# Recognizing a mixed surface on Xanthomonas shikimate kinase

A surface that places oily side chains beside acids and amides poses a chemical problem. A partner gains by shielding the nonpolar groups from water, but pays for any polar group it buries without offering a hydrogen bond in return. Here the surface belongs to shikimate kinase from Xanthomonas, and the partner is a helical minibinder of 94 residues.

Target sequence: MAESVILLGPQGSGKSLNAKALRQELGLQEVIELEDLLFTFRADRLEPVGQLILTCDEQQARTWSVRWGLRVIRVEEARAQRGAAWRTQP

Starting binder: SEEEERELEQKLGMFREMFRLGKYYGLEEVLRRIRKNIKREMRQDSPEMRKEMLEEFEKTVEEVIEENPNVSEEFKKMAQEIIDEMEEVVEESQ

In silico complex, binder last:
């Protein structure tokens, strides 16, 4: 399985809207909303492989990036790379 | 055991991480999200862990109020309601 990737960007930046496309492009198995796991006490569901991990919190992104050596992609970078393919509407 | 201690520390640190998200969601919304899940989570815990969770939540709320002296009265009221609910779950295990 491919190593998990963290997608970092503010609320409303298009993370969720573009998550499926990014997950597929990166060869990942599932999309994980990090904050949802925190509030449900399920942070143990985070894994170092197979996940596109969405977060708006830079500290959380740093914590998991450092702990597992995960790549962090900022939304701005993903948007610039995808250009016209970046979705801005449902 | 060392594994149980690590799990305890990680679980207890979750409240602080959740309240840090207050800058994105607002502190009252953080409380609402905690309230939605806390009793279910605590009921899965040992009696000792339930007490630790309650103590840590109380401590963390005090720290949040100290760091944010302008929190609303609604925040304080809801925090107390959650504490009362957590105390109820602790008592269930006695």
């Amino acid at each position: 399985m491919a190593e998990s990737v963290i997608l970092l960007g503010p609320q409303g930046s298009g993370k969720s809207l573009n998550a499926k496309a990014l997950r597929q492009e990166l060869g990942l198995q599932e999309v994980i909303e990090l904050e949802d796991l925190l509030f449900t006490f399920r942070a143990d569901r985070l894994e170092p492989v197979g996940q596109l991990i969405l977060t708006c919190d830079e500290q959380q992104a740093r914590t998991w990036s450092v702990r597992w050596g995960l790549r962090v992609i900022r939304v701005e970078e993903a948007r610039a790379q995808r250009g016209a393919a970046w979705r801005t509407q449902p | 055991s060392e594994e149980e201690e690590r799990e305890l520390e990680q679980k207890l640190g979750m409240f602080r991480e959740m309240f840090r998200l207050g800058k994105y969601y607002g502190l009252e919304e953080v409380l609402r999200r905690i309230r939605k899940n806390i009793k279910r989570e605590m009921r899965q815990d040992s009696p000792e862990m339930r007490k630790e969770m309650l103590e840590e939540f109380e401590k963390t709320v005090e720290e949040v109020i100290e760091e944010n002296p302008n929190v609303s009265e609604e925040f304080k009221k809801m925090a107390q309601e959650i504490i009362d609910e957590m105390e109820e779950v602790v008592e269930e295990s006695q």

Nothing here is measured in a laboratory: structures and outcomes alike are computed. Each trial makes swaps in the template, the best binder so far, and is judged against it.

## Trial 1: E17→H and L21→N

In the binder's first helix, E17 hydrogen-bonds to target Q60, while L21 rests against target E35, F39 and D57. The predicted call on E17→H with L21→N is greatly reduced binding. No reliable bound arrangement emerges. A polar amide may be a poor cover for the target's F39 ring, but the swaps cannot be judged separately.

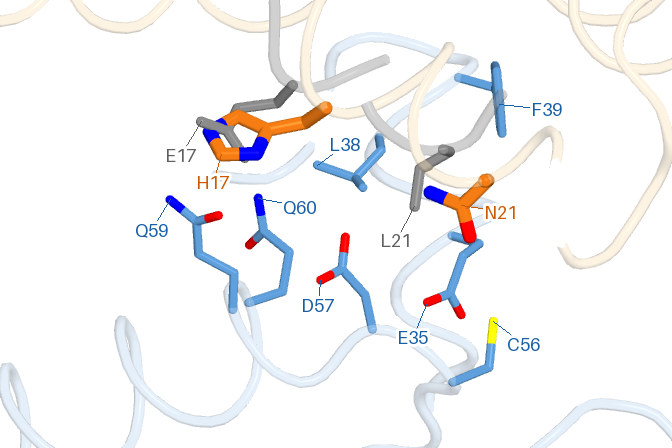
L21→N and E17→H near target E35, F39, D57 and Q60, with old side chains gray, new ones orange and target residues blue. Only one of the repeated predictions is pictured each time, with dashes for its possible hydrogen bonds; the description keeps to bonds found in a majority of the models.

## Trial 2: Y24→K and N37→V

Binder Y24 lies against target C56 and D57, hydrogen-bonding to D57 and the C56 backbone. In the second helix, binder N37 hydrogen-bonds to the backbone of target F39 and touches T40. Predicted binding with Y24→K and N37→V trails far behind the template's. The variant cannot be placed with confidence. Valine has no side-chain hydrogen-bonding group and lysine no flat ring, so either swap could remove an anchor.

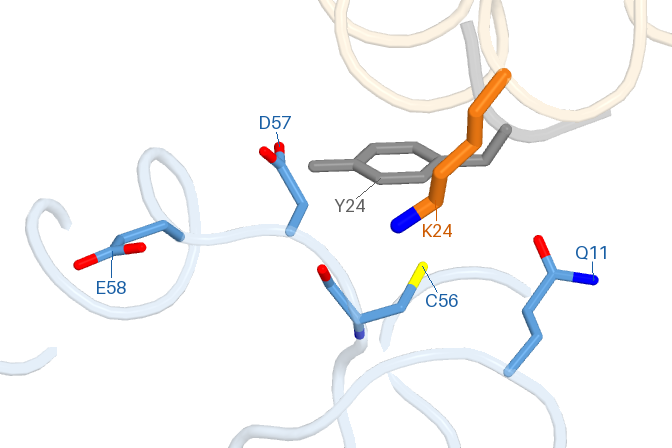
Y24→K, with the variant laid onto the template's pose, near target Q11, C56 and D57.

## Trial 3: M14→E and R20→G

Binder M14 touches target L38 and F41, and binder R20 makes a salt bridge to target D57 and a hydrogen bond to Q59. According to the prediction, the variant with M14→E and R20→G binds far worse than the template. The glutamate still meets target F41, but the glycine holds nothing steadily. Lost polar pairing, glycine's tendency to loosen helices and a charge beside an aromatic ring are all possible costs.

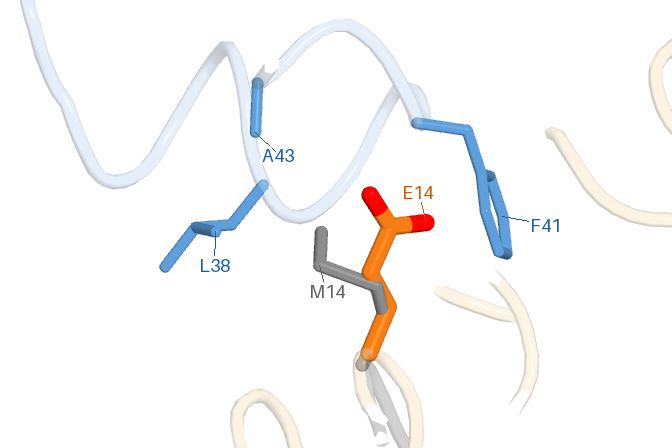
M14→E beside target L38, F41 and A43.

## Trial 4: R20→T and V30→L

R20→T replaces the arginine that reaches target D57 and Q59, while V30→L enlarges a second-helix neighbor of target F39. Set against the template, the variant's predicted binding is far inferior. Leucine keeps the ring contact, but threonine only grazes target D57. Binder E17 also lets go of target Q60, and binder M53 of target F41. Threonine may be too short, although crowding by leucine is not excluded.

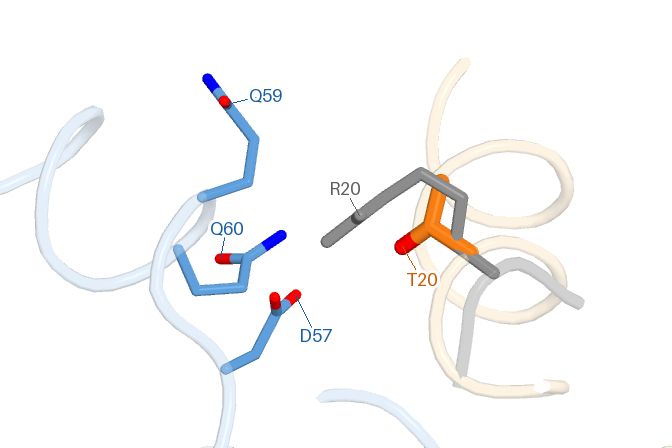
R20→T beside target D57, Q59 and Q60.

## Trial 5: M14→V and M18→Y

Both binder methionines touch target F41, with M14 also reaching target L38 and M18 reaching target F39. Together, M14→V and M18→Y are predicted to destabilize the complex severely. No dependable pose remains. Flexible methionines can mold around aromatic rings, and a short branched valine paired with a bulky tyrosine may fail to reproduce that fit.

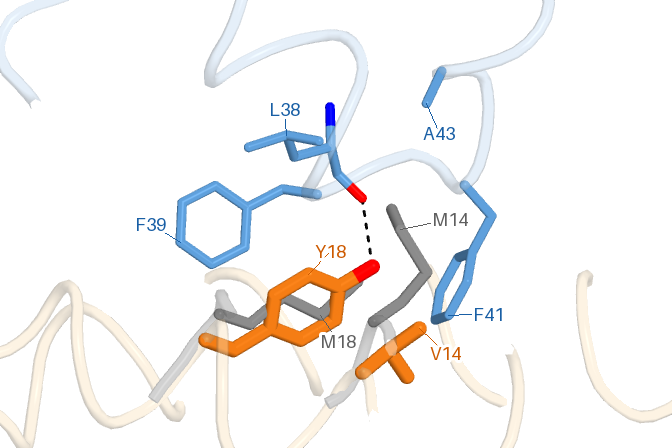
M18→Y and M14→V near target L38, F39 and F41.

## Trial 6: Y24→E and R33→E

Y24→E replaces the ring lying against target C56 and D57, and R33→E the arginine alongside target F39. This binder is a much weaker predicted hit than the template. Binder E24 and Y25 now hydrogen-bond to target Q11, while binder E33 scarcely reaches target F39. Binder L21 parts from target E35 and F39. Added negative charge plausibly shifts the binder away from the target's acids, with the new hydrogen bonds failing to compensate.

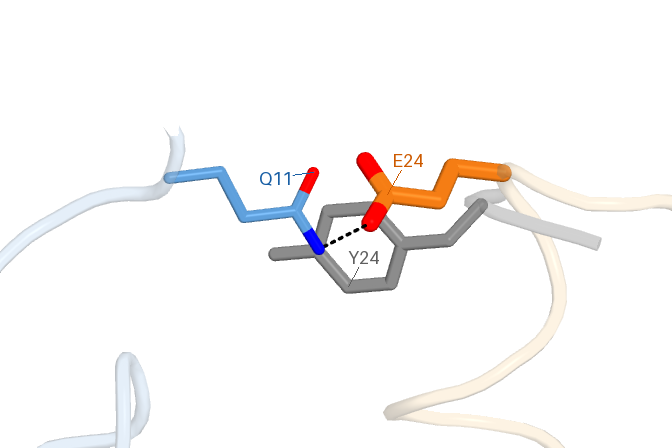
Y24→E near target Q11, with the old binder laid onto the new pose.

## Trial 7: V30→E and R33→L

Binder V30 and R33 both flank target F39 from the second helix. For V30→E with R33→L, the predicted call is sharply reduced binding. The pose is too uncertain to show contacts. Burying a carboxylate against a phenyl ring would be costly, and losing arginine's positive charge near an acidic surface may add to the penalty.

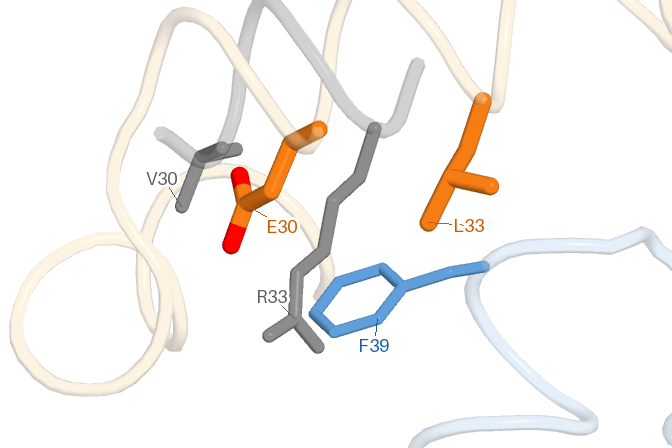
R33→L and V30→E around target F39.

## Trial 8: E17→T and M18→V

E17→T replaces the hydrogen-bond partner of target Q60, and M18→V shortens the side chain spanning target F39 and F41. Predicted binding resembles that of the template, which is retained. Both new residues touch target L38, and valine keeps F39 but not F41. Binder K23 gains a salt bridge to target D57. Such gains may offset the losses, and the bond to target Q60 appears dispensable.

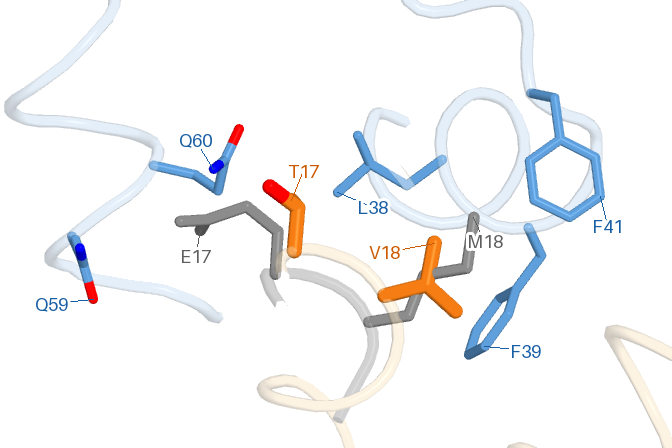
M18→V and E17→T near target L38, F39, F41 and Q60.

## Trial 9: M18→V and Y25→L

M18→V again shortens the methionine touching target F39 and F41, while Y25→L removes a ring nestled among target Q11, E35 and F39. According to the prediction, this variant binds far worse than the template. Leucine keeps only target F39, and binder N37 slips off target T40. Valine makes the same contacts as in trial 8, where it is tolerated, so suspicion falls on the loss of tyrosine's broad reach.

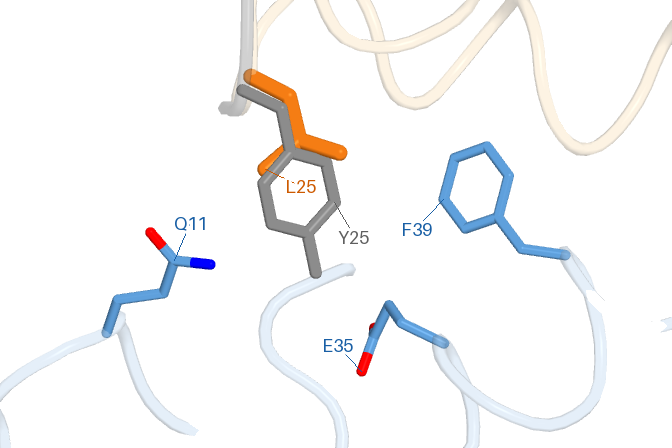
Y25→L beside target Q11, E35 and F39.

## Trial 10: R20→N and L21→V

Binder R20 engages target D57 and Q59, and binder L21 spans target E35, F39 and D57. Set against the template, the variant with R20→N and L21→V has inferior predicted binding. Asparagine merely brushes arginine's partners, and valine reaches only target F39. Hydrogen bonds from binder E17 and Y24 to target Q60 and D57 also lapse. The shorter pair seems to leave the site's polar edge poorly covered.

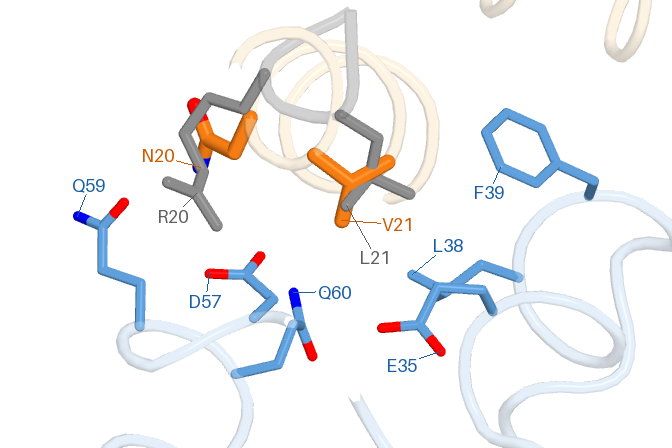
L21→V and R20→N near target E35, F39, D57 and Q59.

## Trial 11: Y24→H and E41→A

Binder Y24 hydrogen-bonds to target D57 and the C56 backbone, while binder E41, in the second helix, abuts target F41. Y24→H with E41→A is predicted to stabilize the complex, and this variant becomes the template.

Histidine gives up the backbone bond but still touches both target residues and bonds to D57. Alanine stays against target F41. Binder K23 gains a salt bridge to target D57, and binder R40 a hydrogen bond to the backbone of target T40. A compact polar ring may suit the aspartate, and removing a charge may suit the phenylalanine, but neither swap is isolated.

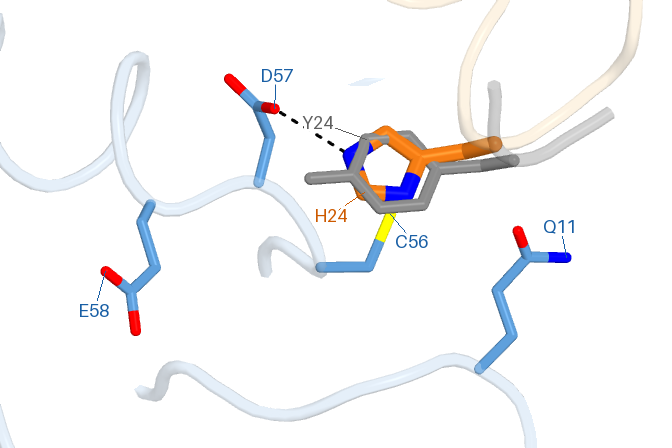
Y24→H beside target Q11, C56 and D57.

## Trial 12: F15→S and L21→R

F15→S removes a ring that meets target F41, and L21→R replaces the leucine among target E35, F39 and D57. The resulting binder is a far weaker predicted hit than the template. It finds no convincing placement. Although arginine could in principle pair with the nearby acids, stripping nonpolar cover from both target phenylalanines probably costs more.

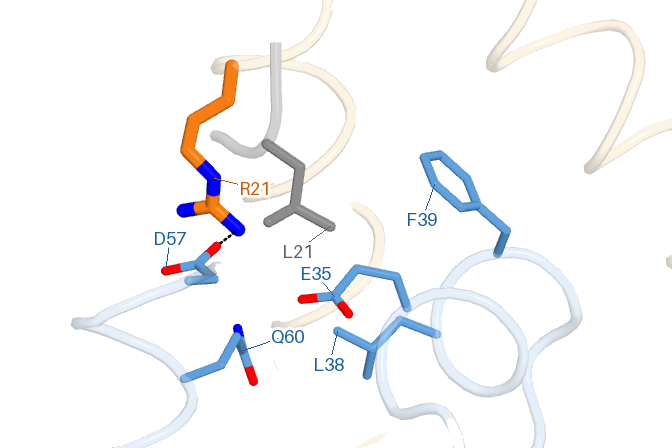
L21→R near target E35, F39 and D57.

## Trial 13: H24→L and R40→Q

Binder H24 hydrogen-bonds to target D57, and binder R40 to the backbone of target T40. The predicted call on H24→L with R40→Q is a large loss of binding. Leucine only skims target C56 and D57, glutamine has no lasting contact, and binder K23 loses its salt bridge. Leucine's inability to hydrogen-bond to the aspartate is a plausible cause, though the arginine's removal may contribute.

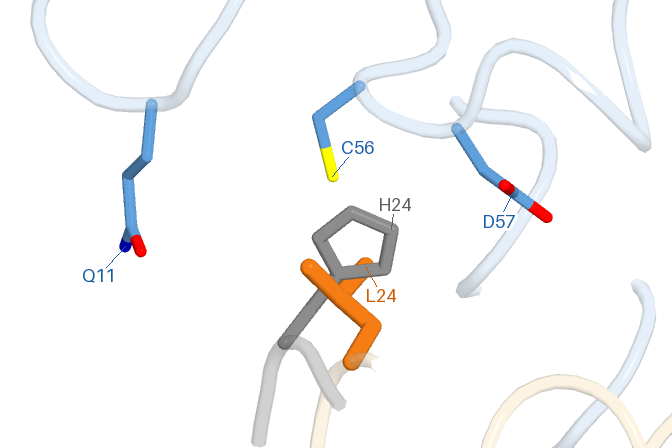
H24→L beside target Q11, C56 and D57.

## Trial 14: F15→L and M18→Q

Binder F15 touches target F41, and binder M18 lies across target F39 and F41. Predicted binding with F15→L and M18→Q surpasses the template's, so both swaps are carried forward.

Leucine preserves the contact with target F41. Glutamine touches target L38 as well as both rings, and hydrogen-bonds to the L38 backbone. Elsewhere, binder M14 reaches target A43, binder R40 loses its backbone bond, and binder E17 sits near the like charge of target D57. Glutamine, similar to methionine in length, may fill the same space while satisfying a backbone polar group, although leucine could share the credit.

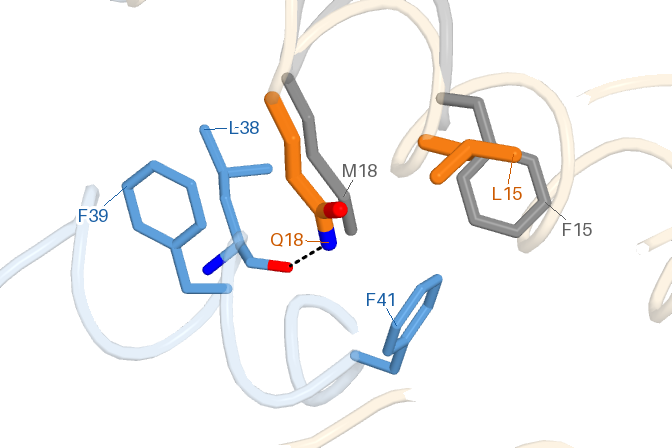
M18→Q and F15→L near target L38, F39 and F41.

## Trial 15: E17→A and T60→G

Binder E17 bonds to target Q60 while lying close to D57. Binder T60, in the third helix, has no persistent target contact. According to the prediction, the variant with E17→A and T60→G binds about as well as the template, which stays. Alanine meets target L38, glycine remains unengaged, and binder R20 loses its salt bridge. Relief of charge repulsion may balance the lost polar contacts.

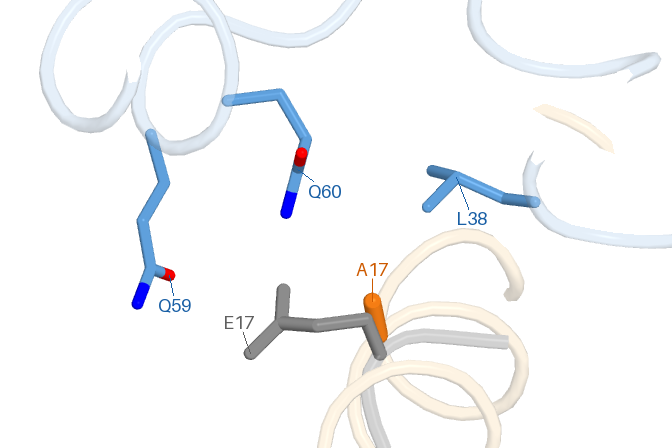
E17→A beside target L38, Q59 and Q60.

## Trial 16: R20→Y and H24→N

Binder R20 and H24 both engage target D57, and also touch target Q59 and C56 respectively. Compared with the template, predicted binding with R20→Y and H24→N is far inferior. Asparagine retains the bond to target D57 and the contact with C56, and a backbone hydrogen bond links it to target Q11. Tyrosine hardly reaches target D57. Hydrogen bonding at binder position 24 thus seems insufficient when both the ring and the arginine are gone.

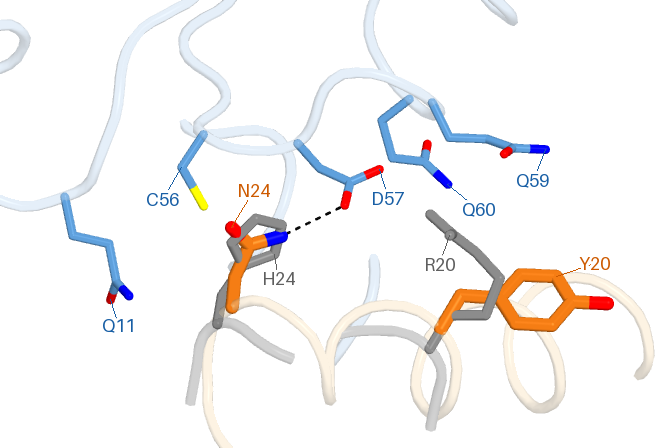
H24→N and R20→Y near target Q11, C56, D57 and Q59.

## Trial 17: Q18→M and R33→V

Q18→M restores methionine in place of the amide bonded to the target's L38 backbone, and R33→V shortens a neighbor of target F39. The predicted outcome is a strongly destabilized complex. Both new residues touch target F39, and methionine also meets F41, but the bond to L38 is gone. That loss fits the reading of trial 14, yet arginine's length or charge may matter as much.

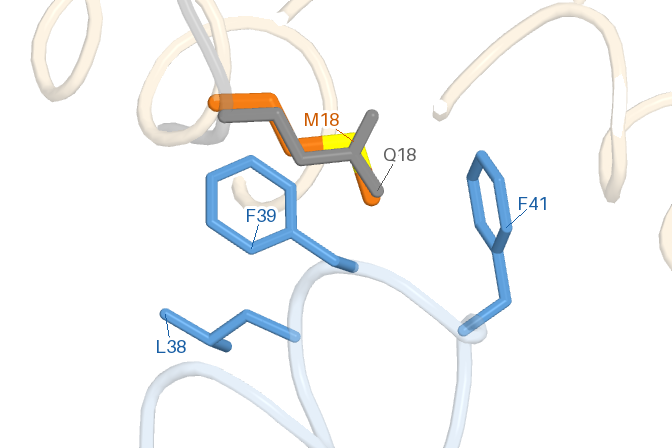
Q18→M beside target L38, F39 and F41.

## Trial 18: M14→E and E17→A

Binder M14 touches target F41 and A43, while binder E17 bonds to target Q60 near D57. With M14→E and E17→A, the binder is a comparable predicted hit, and the template stands. Glutamate keeps methionine's contacts and hydrogen-bonds to the backbone of target R42 and A43, while alanine meets target L38.

This tolerance points toward R20→G as the problem in trial 3, though the template differs. Yet binder R20 here loses its links to target D57 and Q59 at no net cost, so those contacts alone do not explain arginine's apparent value.

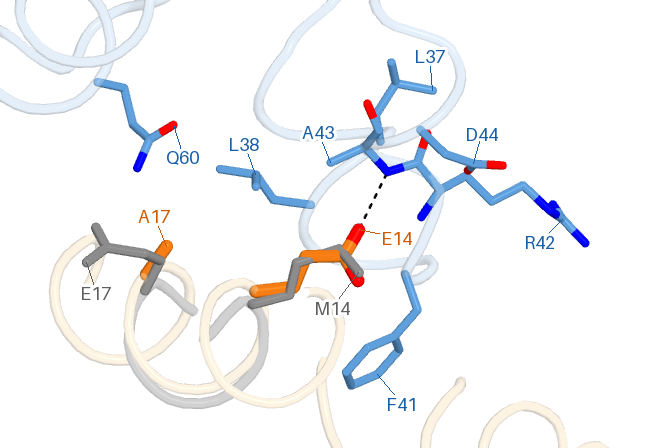
M14→E and E17→A near target L38, F41, R42, A43 and Q60.

## Trial 19: E17→S and Q18→Y

E17→S shortens the partner of target Q60, and Q18→Y puts a ring where glutamine fits among target L38, F39 and F41. The predicted call is greatly reduced binding. Both hydrogen bonds survive, to target Q60 and the L38 backbone. However, tyrosine misses target F39, binder L15 and M53 leave target F41, and binder K23 loses its salt bridge. Because other small residues are tolerated at position 17, tyrosine's bulk is the likelier cause.

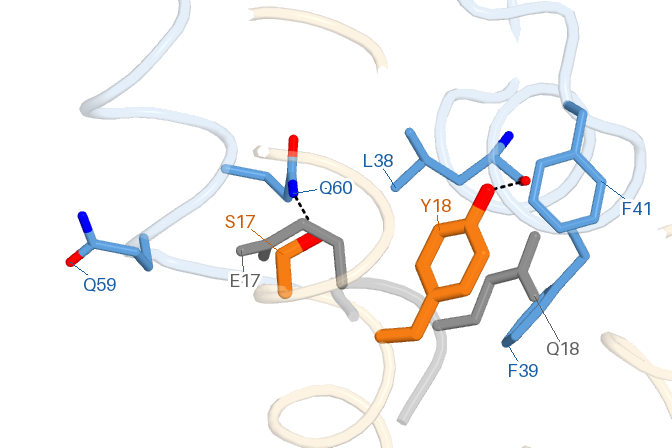
Q18→Y and E17→S near target L38, F39, F41 and Q60.

## What this target wants from a binder

The best design is the template from trial 14, carrying F15→L, M18→Q, Y24→H and E41→A. Its predicted binding is far better than the starting binder's, and its interface is modelled with confidence.

Final binder: SEEEERELEQKLGMLREQFRLGKHYGLEEVLRRIRKNIKRAMRQDSPEMRKEMLEEFEKTVEEVIEENPNVSEEFKKMAQEIIDEMEEVVEESQ

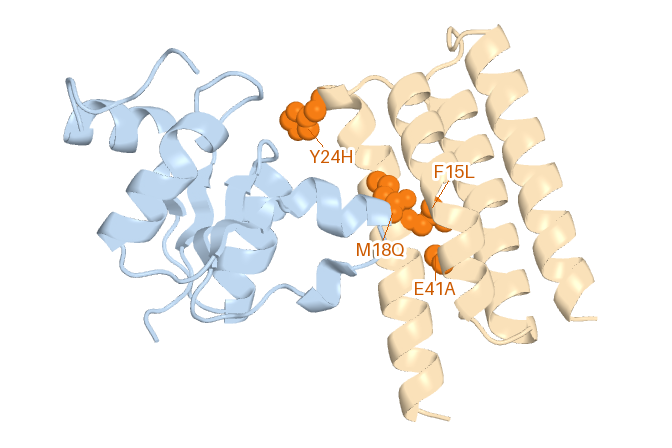
The final complex, with the target pale blue, the binder pale orange and side chains that differ from the start as orange spheres.

The predictions favor a snug, largely nonpolar enclosure for the target's two phenylalanines. Binder L21, Y25, V30 and R33 surround target F39, while binder M14, L15, I38, A41 and M53 surround target F41. Within this enclosure they favor amides that reach the target's backbone, as binder Q18 does at target L38 and binder N37 at target F39. Around target D57, they favor a polar ring at binder position 24 and long, positive side chains at 20 and 23. Binder position 17 is permissive, and 14 can accept glutamate where it finds backbone partners.

Because the swaps come in pairs, most single-position preferences remain inferences. With that caution, the predictions disfavor charged or polar replacements at binder positions 21 and 30, tyrosine at 18, loss of the rings at 24 and 25, and removal of the arginines at 20 and 33.